Designing a minibinder against bacterial FabZ

This site on FabZ, the bacterial 3-hydroxyacyl-[acyl-carrier-protein] dehydratase, poses a problem of mixed chemistry. Aliphatic, aromatic and proline side chains lie among charged residues and loop backbone, so a binder has to cover greasy surface while compensating polar groups for the water they lose.

Target sequence: MSEPYDIARVLEALPHRYPLLLVDRVAELEKGKRIRAIKAVTMNEQFFQGHFPGRPIMPGVLQIEALAQASGILGIETLDLAGTGKLVYFMAIESAKFRAPVEPGCLLELESEFVQQRSKICKFACKASVEGKVTCEVGITAMIADS

Starting sequence of the 94-residue minibinder: HHHHDDKELDKLLKEVGKDQEKKLKEFEKDLPPNAMLEFQQVQFKAYQKFRKKFPGHGLGGNGPSPLLQRFLKVFMEYEAKLQKIEEENEKKKQ

Here is the predicted structure of the unmutated complex.
């Protein structure tokens, strides 16, 4: 049995904080391979401030931010970077496709697969979904660098 | 201090604002069925420009970025304008 990968552990792995920390917990993690993380999307998100016009939609780029944070956790855990002073910096975001809107009242599943590493460069294939329906797909390239 | 970065962000916001306004004017004339998803693609291209100009801000980096927060606030304002257009279009159908 593994310990839960809850918000306390996410806060240790990522430097992000309110209002741009977009991972609540990790549901699955296979080092060197993949992650499935969770973001609860509620009506109380700062990015719904302004409440126009009564059908709030999560900005698509924030789905990408959330996927990047999940990929960051996968990178840190795969490469044992915790406590090393090294961070995962995201350099490029490629081929983003938005397939369905994300509304409040859902659990956004954030999946990322580790597709290659060359020296300090890592690539991730990512998708976000709600109840099995894909909302966003994106490729992310990141670099391992000192803080 | 990030005073130079704030001025550079102001310039970028004007540029990407023109792109978003142009798309909204097109939508006012002829609203496609998947307008929100198309608009998210416009905003994604704007976000890529942000990433190129401010590579240490936003994704990954050293924590929250005031520049990214300012950038995203503008996106939310334009999204709200789109939602008003969608609402007005629905009223015409009813």
């Amino acid at each position: 049995m593994s310990e839960p990968y809850d918000i306390a552990r996410v806060l240790e792995a990522l430097p992000h904080r309110y209002p741009l920390l977009l991972v609540d917990r990790v549901a699955e993690l296979e080092k060197g391979k993949r992650i499935r993380a969770i973001k609860a999307v509620t009506m109380n998100e700062q990015f719904f401030q302004g409440h126009f016009p009564g059908r709030p939609i999560m900005p698509g780029v924030l789905q990408i931010e959330a996927l990047a944070q999940a990929s960051g956790i996968l990178g840190i855990e795969t490469l044992d970077l915790a406590g090393t002073g090294k961070l995962v910096y995201f350099m490029a975001i490629e081929s983003a496709k938005f397939r369905a809107p994300v509304e409040p009242g859902c659990l956004l599943e954030l999946e990322s697969e580790f597709v290659q590493q060359r020296s300090k460069i890592c690539k991730f294939a990512c998708k976000a979904s709600v109840e099995g329906k894909v909302t966003c797909e994106v490729g992310i390239t990141a670099m391992i660098a000192d803080s | 201090h990030h005073h130079h970065d704030d001025k550079e962000l102001d310039k970028l916001l004007k540029e990407v604002g023109k792109d978003q306004e142009k798309k909204l004017k097109e939508f006012e004339k002829d609203l496609p069925p998947n307008a929100m998803l198309e608009f998210q693609q416009v905003q994604f291209k704007a976000y890529q420009k942000f990433r190129k100009k401010f590579p240490g801000h936003g994704l990954g980096g050293n924590g929250p970025s005031p520049l990214l927060q300012r950038f995203l606030k503008v996106f939310m304002e334009y999204e709200a304008k789109l939602q008003k257009i969608e609402e007005e279009n629905e009223k015409k159908k009813q």

All structures here were modeled, and the effects on binding are computed estimates that no experiment has tested. Each mutant was made from, and compared with, the best design so far, called the incumbent. Changes were always in the binder.

1. Changing glycine 63 to alanine was predicted to leave the stability of the complex about the same. This loop residue only grazed target Pro15 before and after, so the added methyl group apparently found little to cover. The starting design remained the incumbent.

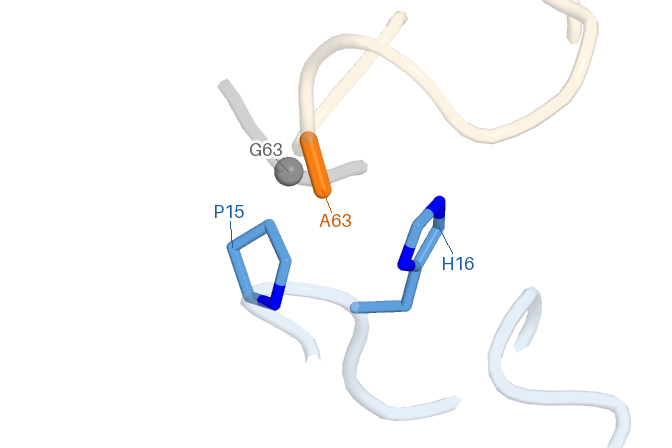
Glycine 63 to alanine near target Pro15 and His16, with the old side chain in gray, the new one in orange and target residues in blue. Throughout, dashed lines are the polar contacts of just the one model drawn; the text follows the consensus of the predictions, so the two can differ.

2. Glutamine 40 to serine, together with tyrosine 47 to histidine, was predicted to destabilize the complex and was not kept. Both changes shortened side chains on binder helix 2. Ser40 still met target Phe98 but no longer reached Gly60, while His47 retained nonpolar contacts but lost the tyrosine's hydrogen bond to target Glu65. Either loss could have been responsible.

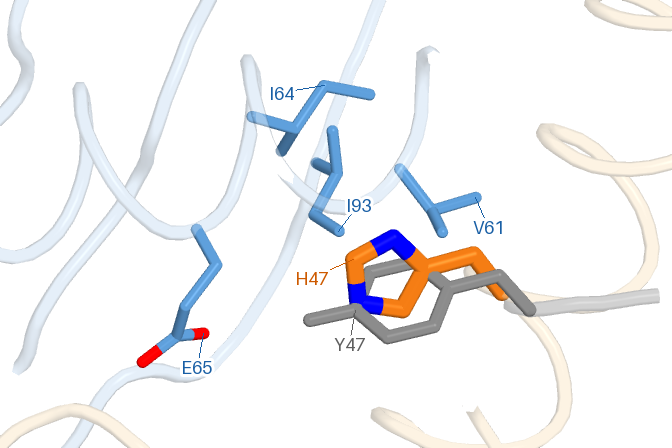
Tyrosine 47 to histidine, with target Val61, Ile64, Glu65 and Ile93.

3. Glutamate 79 to serine gave a less stable predicted complex, and the incumbent stood. On helix 3, the glutamate had only brushed target Ile57 and Pro59, whereas serine hydrogen-bonded to target His51 and lay against Phe52. Contacts shifted elsewhere too, with binder Arg51 trading its bond to the target Phe90 backbone for a salt bridge to Glu65. These mixed gains and losses do not clearly explain the result.

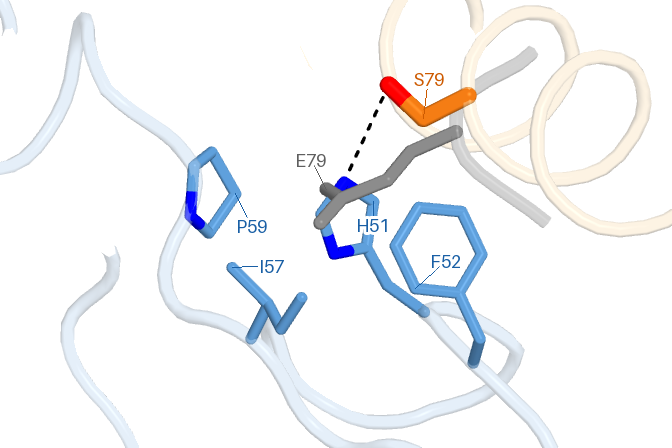
Glutamate 79 to serine, with target His51, Phe52, Ile57 and Pro59.

4. The mutant combining tyrosine 47 to glutamine with lysine 84 to isoleucine was predicted to destabilize the complex and was set aside. Binder Ile84 gained packing against target Pro53, but Gln47 kept only target Val61, losing Ile93 and the hydrogen bond to Glu65. As in mutant 2, the loss of tyrosine's ring and hydroxyl was a plausible cause, though not an isolated one.

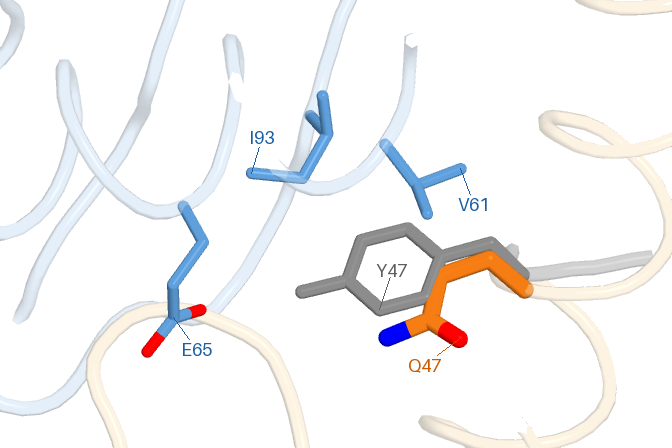
Tyrosine 47 to glutamine, with target Val61, Glu65 and Ile93.

5. Proline 64 to phenylalanine and glutamate 79 to phenylalanine together made little difference to predicted stability, and neither was retained. In the binder loop, position 64 exchanged a glancing contact with target Pro15 for equally faint ones with Tyr18 and Pro19. Binder Phe79 did settle against target Ile57, but the extra nonpolar surface brought no evident net benefit.

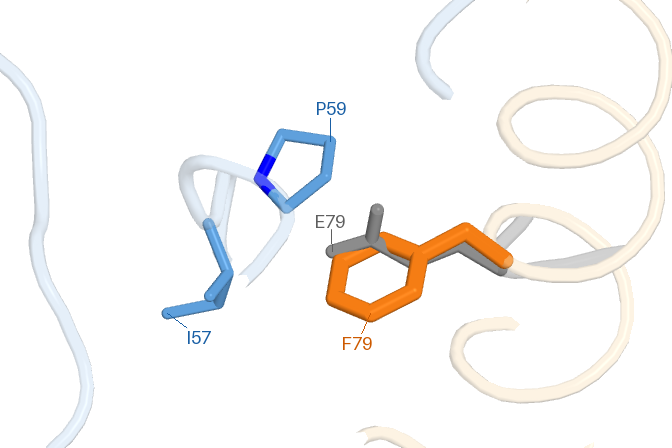
Glutamate 79 to phenylalanine, with target Ile57 and Pro59.

6. Glutamate 77 to lysine was predicted to be roughly neutral, leaving the incumbent in place. Neither side chain at this helix 3 position made a lasting contact with FabZ, which probably explains why reversing the charge mattered so little.

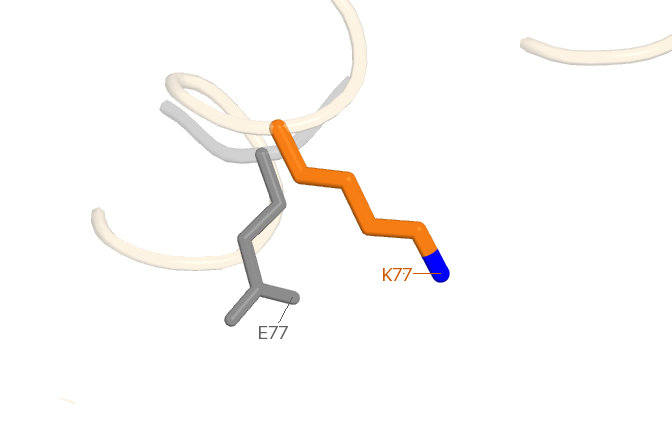
Glutamate 77 to lysine, with no target residue near enough to draw.

7. With arginine 51 changed to lysine and methionine 76 to alanine, the complex was predicted to be about as stable as before, and the incumbent stayed. Lys51 on helix 2 lost arginine's hydrogen bond to the target Phe90 backbone and its packing against Ile93. Ala76 on helix 3 no longer reached target Phe47. These contacts seem to have contributed little in this background.

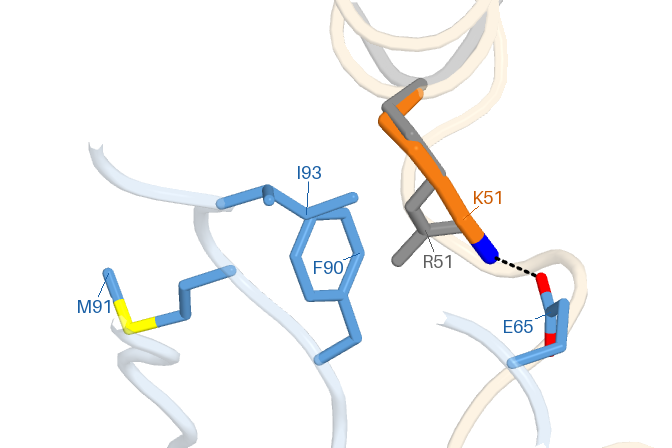
Arginine 51 to lysine, with target Glu65, Phe90, Met91 and Ile93.

8. Proline 64 to asparagine was predicted to stabilize the complex, and this mutant became the incumbent. Where proline had merely skimmed target Pro15, asparagine hydrogen-bonded to the backbone of target Arg17 and Tyr18 and rested against Arg17 and Leu20. Its short amide side chain can both donate and accept hydrogen bonds, which probably suited the exposed backbone of this target loop as proline and phenylalanine had not.

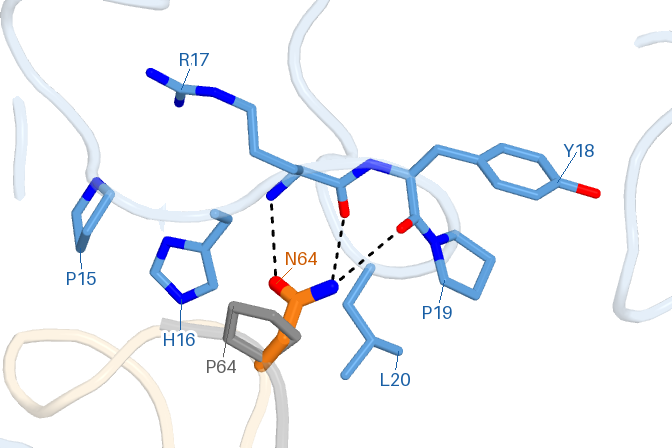
Proline 64 to asparagine beside the target stretch from Pro15 to Leu20.

9. Glycine 61 to valine plus leucine 68 to phenylalanine stabilized the modeled complex, and both were carried forward. In the incumbent, Leu68 on helix 3 only lightly touched target Leu20 and Glu65, but the larger ring packed against both and against Leu62. Binder Val61 made no steady contact, whereas glycine had grazed target Pro15 and Leu87. Better filling at position 68 is the likelier explanation, although the changes were not tested separately.

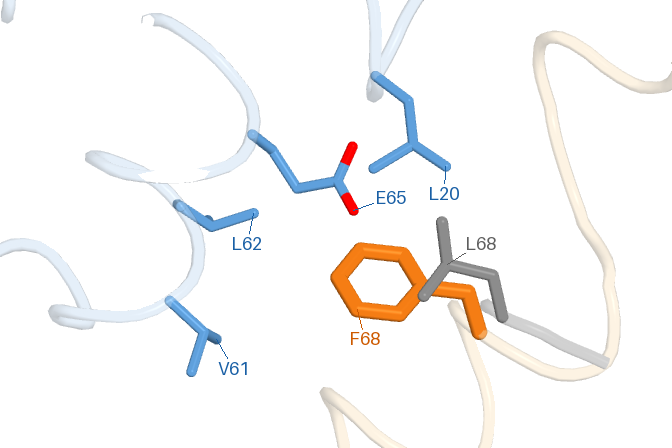
Leucine 68 to phenylalanine, with target Leu20, Val61, Leu62 and Glu65.

10. Leucine 37 to phenylalanine, paired with asparagine 64 to tyrosine, was predicted to destabilize the complex greatly and was discarded. Phe37 on helix 2 still covered target Phe98, Arg99 and Ala100 but lost Pro101. Binder Tyr64 had no lasting contact, forfeiting the backbone bonds to target Arg17 and Tyr18. That loss probably mattered, though both changes may have contributed.

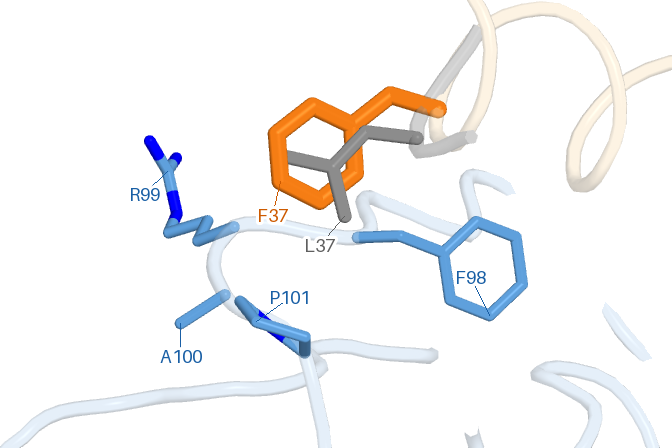
Leucine 37 to phenylalanine, with target Phe98, Arg99, Ala100 and Pro101.

11. Asparagine 64 to valine lowered the predicted stability of the complex, so asparagine stayed. Valine is similar in size but has no polar side-chain atoms. It only brushed target Tyr18, without the backbone hydrogen bonds or the packing against Arg17 and Leu20. This single change supported the inference that the amide itself mattered.

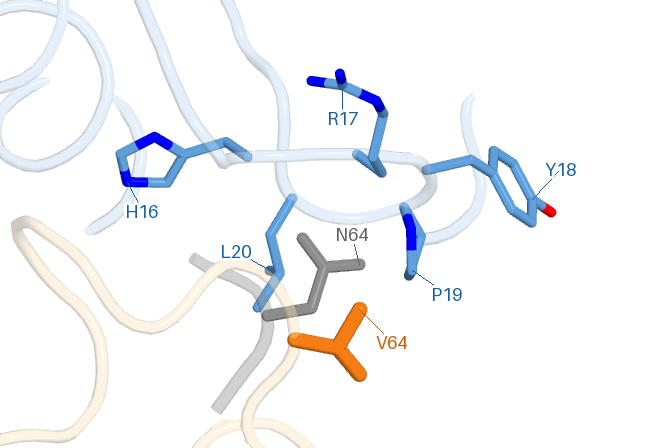
Asparagine 64 to valine beside the target stretch from His16 to Leu20.

12. For arginine 51 to valine with glycine 63 to proline, the prediction was a destabilized complex, and neither was kept. Binder Arg51 had by now formed a salt bridge with target Glu65, which valine could not make. Binder Pro63 lay against target Pro15 and His16 but lost glycine's backbone bond to His16, and the neighboring binder Asn64 lost its hydrogen bonds too. Proline's rigid ring may have distorted the loop.

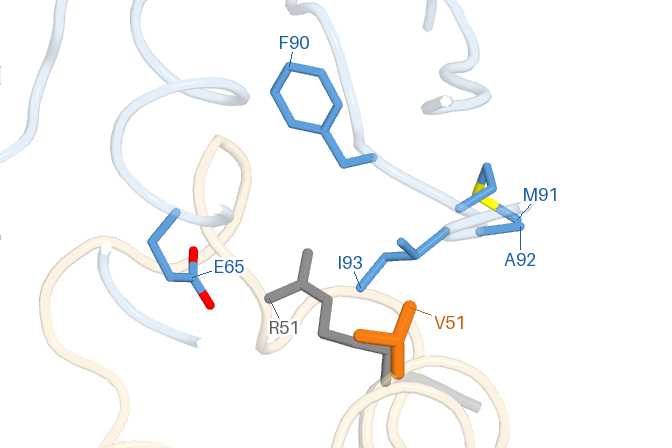
Arginine 51 to valine, with target Glu65, Phe90, Met91, Ala92 and Ile93.

13. Tyrosine 47 to histidine and glycine 63 to isoleucine were together predicted to destabilize the complex severely, and the incumbent held. Binder His47 kept target Val61 but lost Ile64, Ile93 and the bond to Glu65. Binder Ile63 reached target Leu20 and Glu65, yet the backbone bond to His16 disappeared, as did the hydrogen bonds of binder Asn64. Disruption of both helix 2 and the loop may explain the size of the effect.

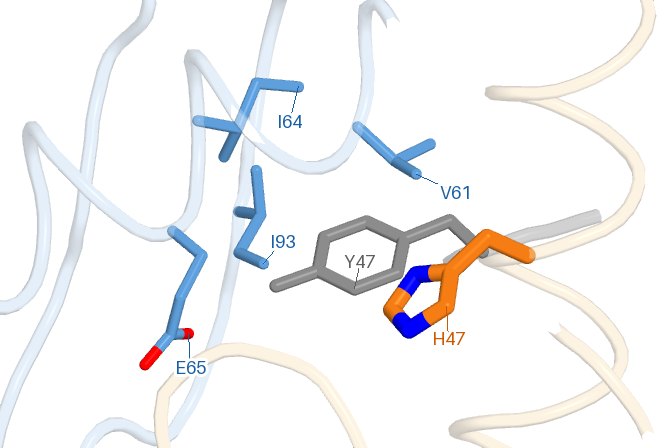
Tyrosine 47 to histidine amid target Val61, Ile64, Glu65 and Ile93.

14. Returning valine 61 to glycine while changing asparagine 62 to proline destabilized the modeled complex, so the pair was dropped. Neither original loop residue had steadily contacted FabZ in the incumbent. Binder Gly61 gained a backbone hydrogen bond to target His16, and binder Pro62 grazed target Pro15, so the contacts do not account for the outcome.

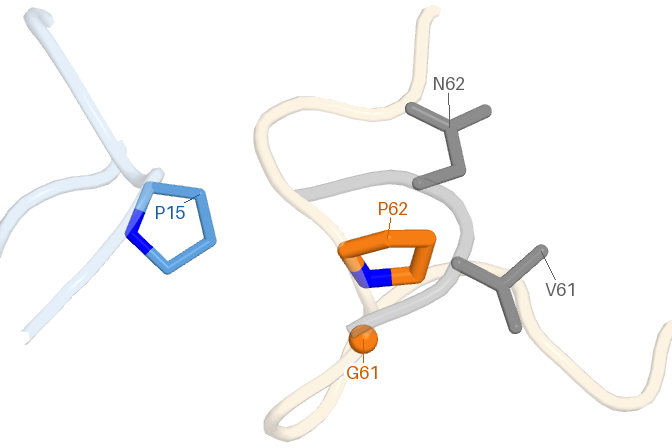
Valine 61 to glycine and asparagine 62 to proline near target Pro15, with the old binder laid onto the new pose.

15. Phenylalanine 75 to leucine with glutamate 79 to glutamine was predicted to stabilize the complex, and both entered the incumbent. Leu75 on helix 3 preserved the contact with target Val61. Binder Gln79 hydrogen-bonded to the target Ile57 backbone where glutamate had leaned on Pro59, and binder Lys84 gained packing against target Pro53. Unlike a carboxylate, an amide can donate to a backbone carbonyl, a plausible advantage that could not be separated from the effect of leucine.

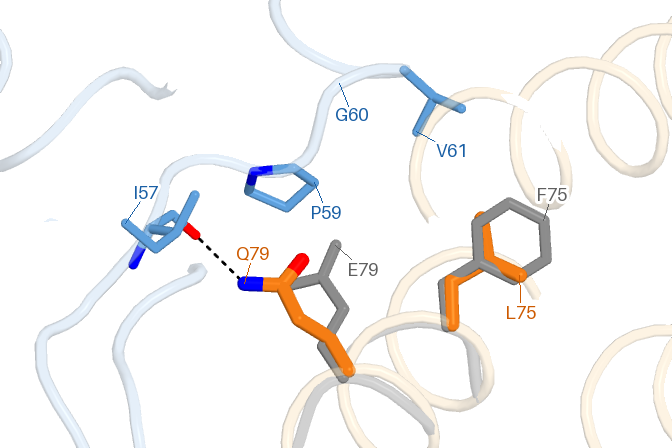
Glutamate 79 to glutamine and phenylalanine 75 to leucine, with target Ile57, Pro59, Gly60 and Val61.

16. Phenylalanine 44 to aspartate with glutamine 48 to tyrosine was predicted to destabilize the complex greatly, and neither helix 2 change was kept. Binder Phe44 had nestled among target Ile64, Ile93, Ala96 and Phe98, but aspartate reached only Phe98. Binder Tyr48 lay against target Ile93 without glutamine's bond to its backbone, and binder Gln40 and Gln79 lost their bonds to target backbone as well. Placing a charge in a nonpolar pocket was probably costly, though its share was not isolated.

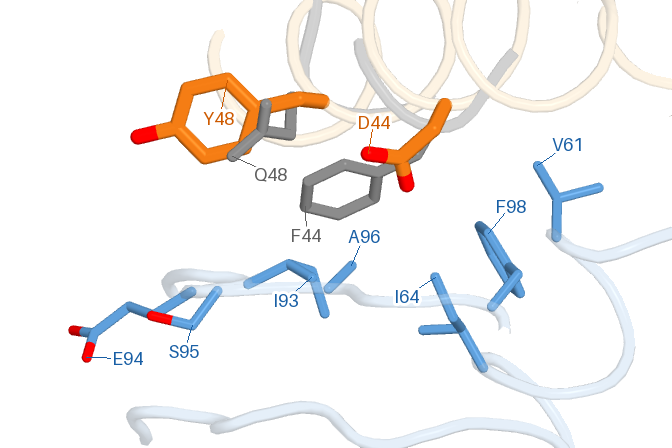
Phenylalanine 44 to aspartate and glutamine 48 to tyrosine, with target Val61, Ile64, Ile93, Ala96 and Phe98.

Mutant 15 was the best design overall, carrying Val61, Asn64, Phe68, Leu75 and Gln79. Its complex was predicted to be far more stable than that of the start, and its interface was modeled with confidence.

Final sequence: HHHHDDKELDKLLKEVGKDQEKKLKEFEKDLPPNAMLEFQQVQFKAYQKFRKKFPGHGLGVNGNSPLFQRFLKVLMEYQAKLQKIEEENEKKKQ

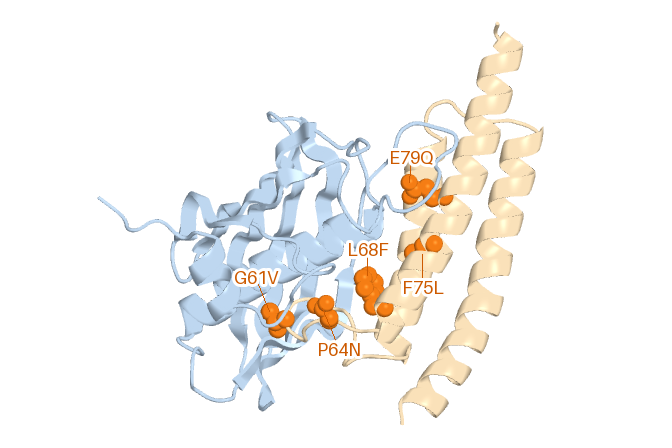
The whole final complex, with the target pale blue, the binder pale orange and side chains that differ from the start as orange spheres.

Against this site, the predictions favored nonpolar packing bordered by amides that bond to target backbone. Binder Leu37, Phe44 and Tyr47 on helix 2, with Phe68, Leu72 and Leu75 on helix 3, covered the greasy surface, and the tyrosine also hydrogen-bonded to target Glu65. Among the binder's amides, Asn64 had the clearest support, while glutamines 40, 41, 48, 79 and 83 made similar bonds. The models argued against a charge at binder position 44, smaller side chains at 47, serine at 79, nonpolar or aromatic residues at 64, and proline or a bulky residue in place of Gly63, although the evidence at 44, 47 and 63 came from paired changes.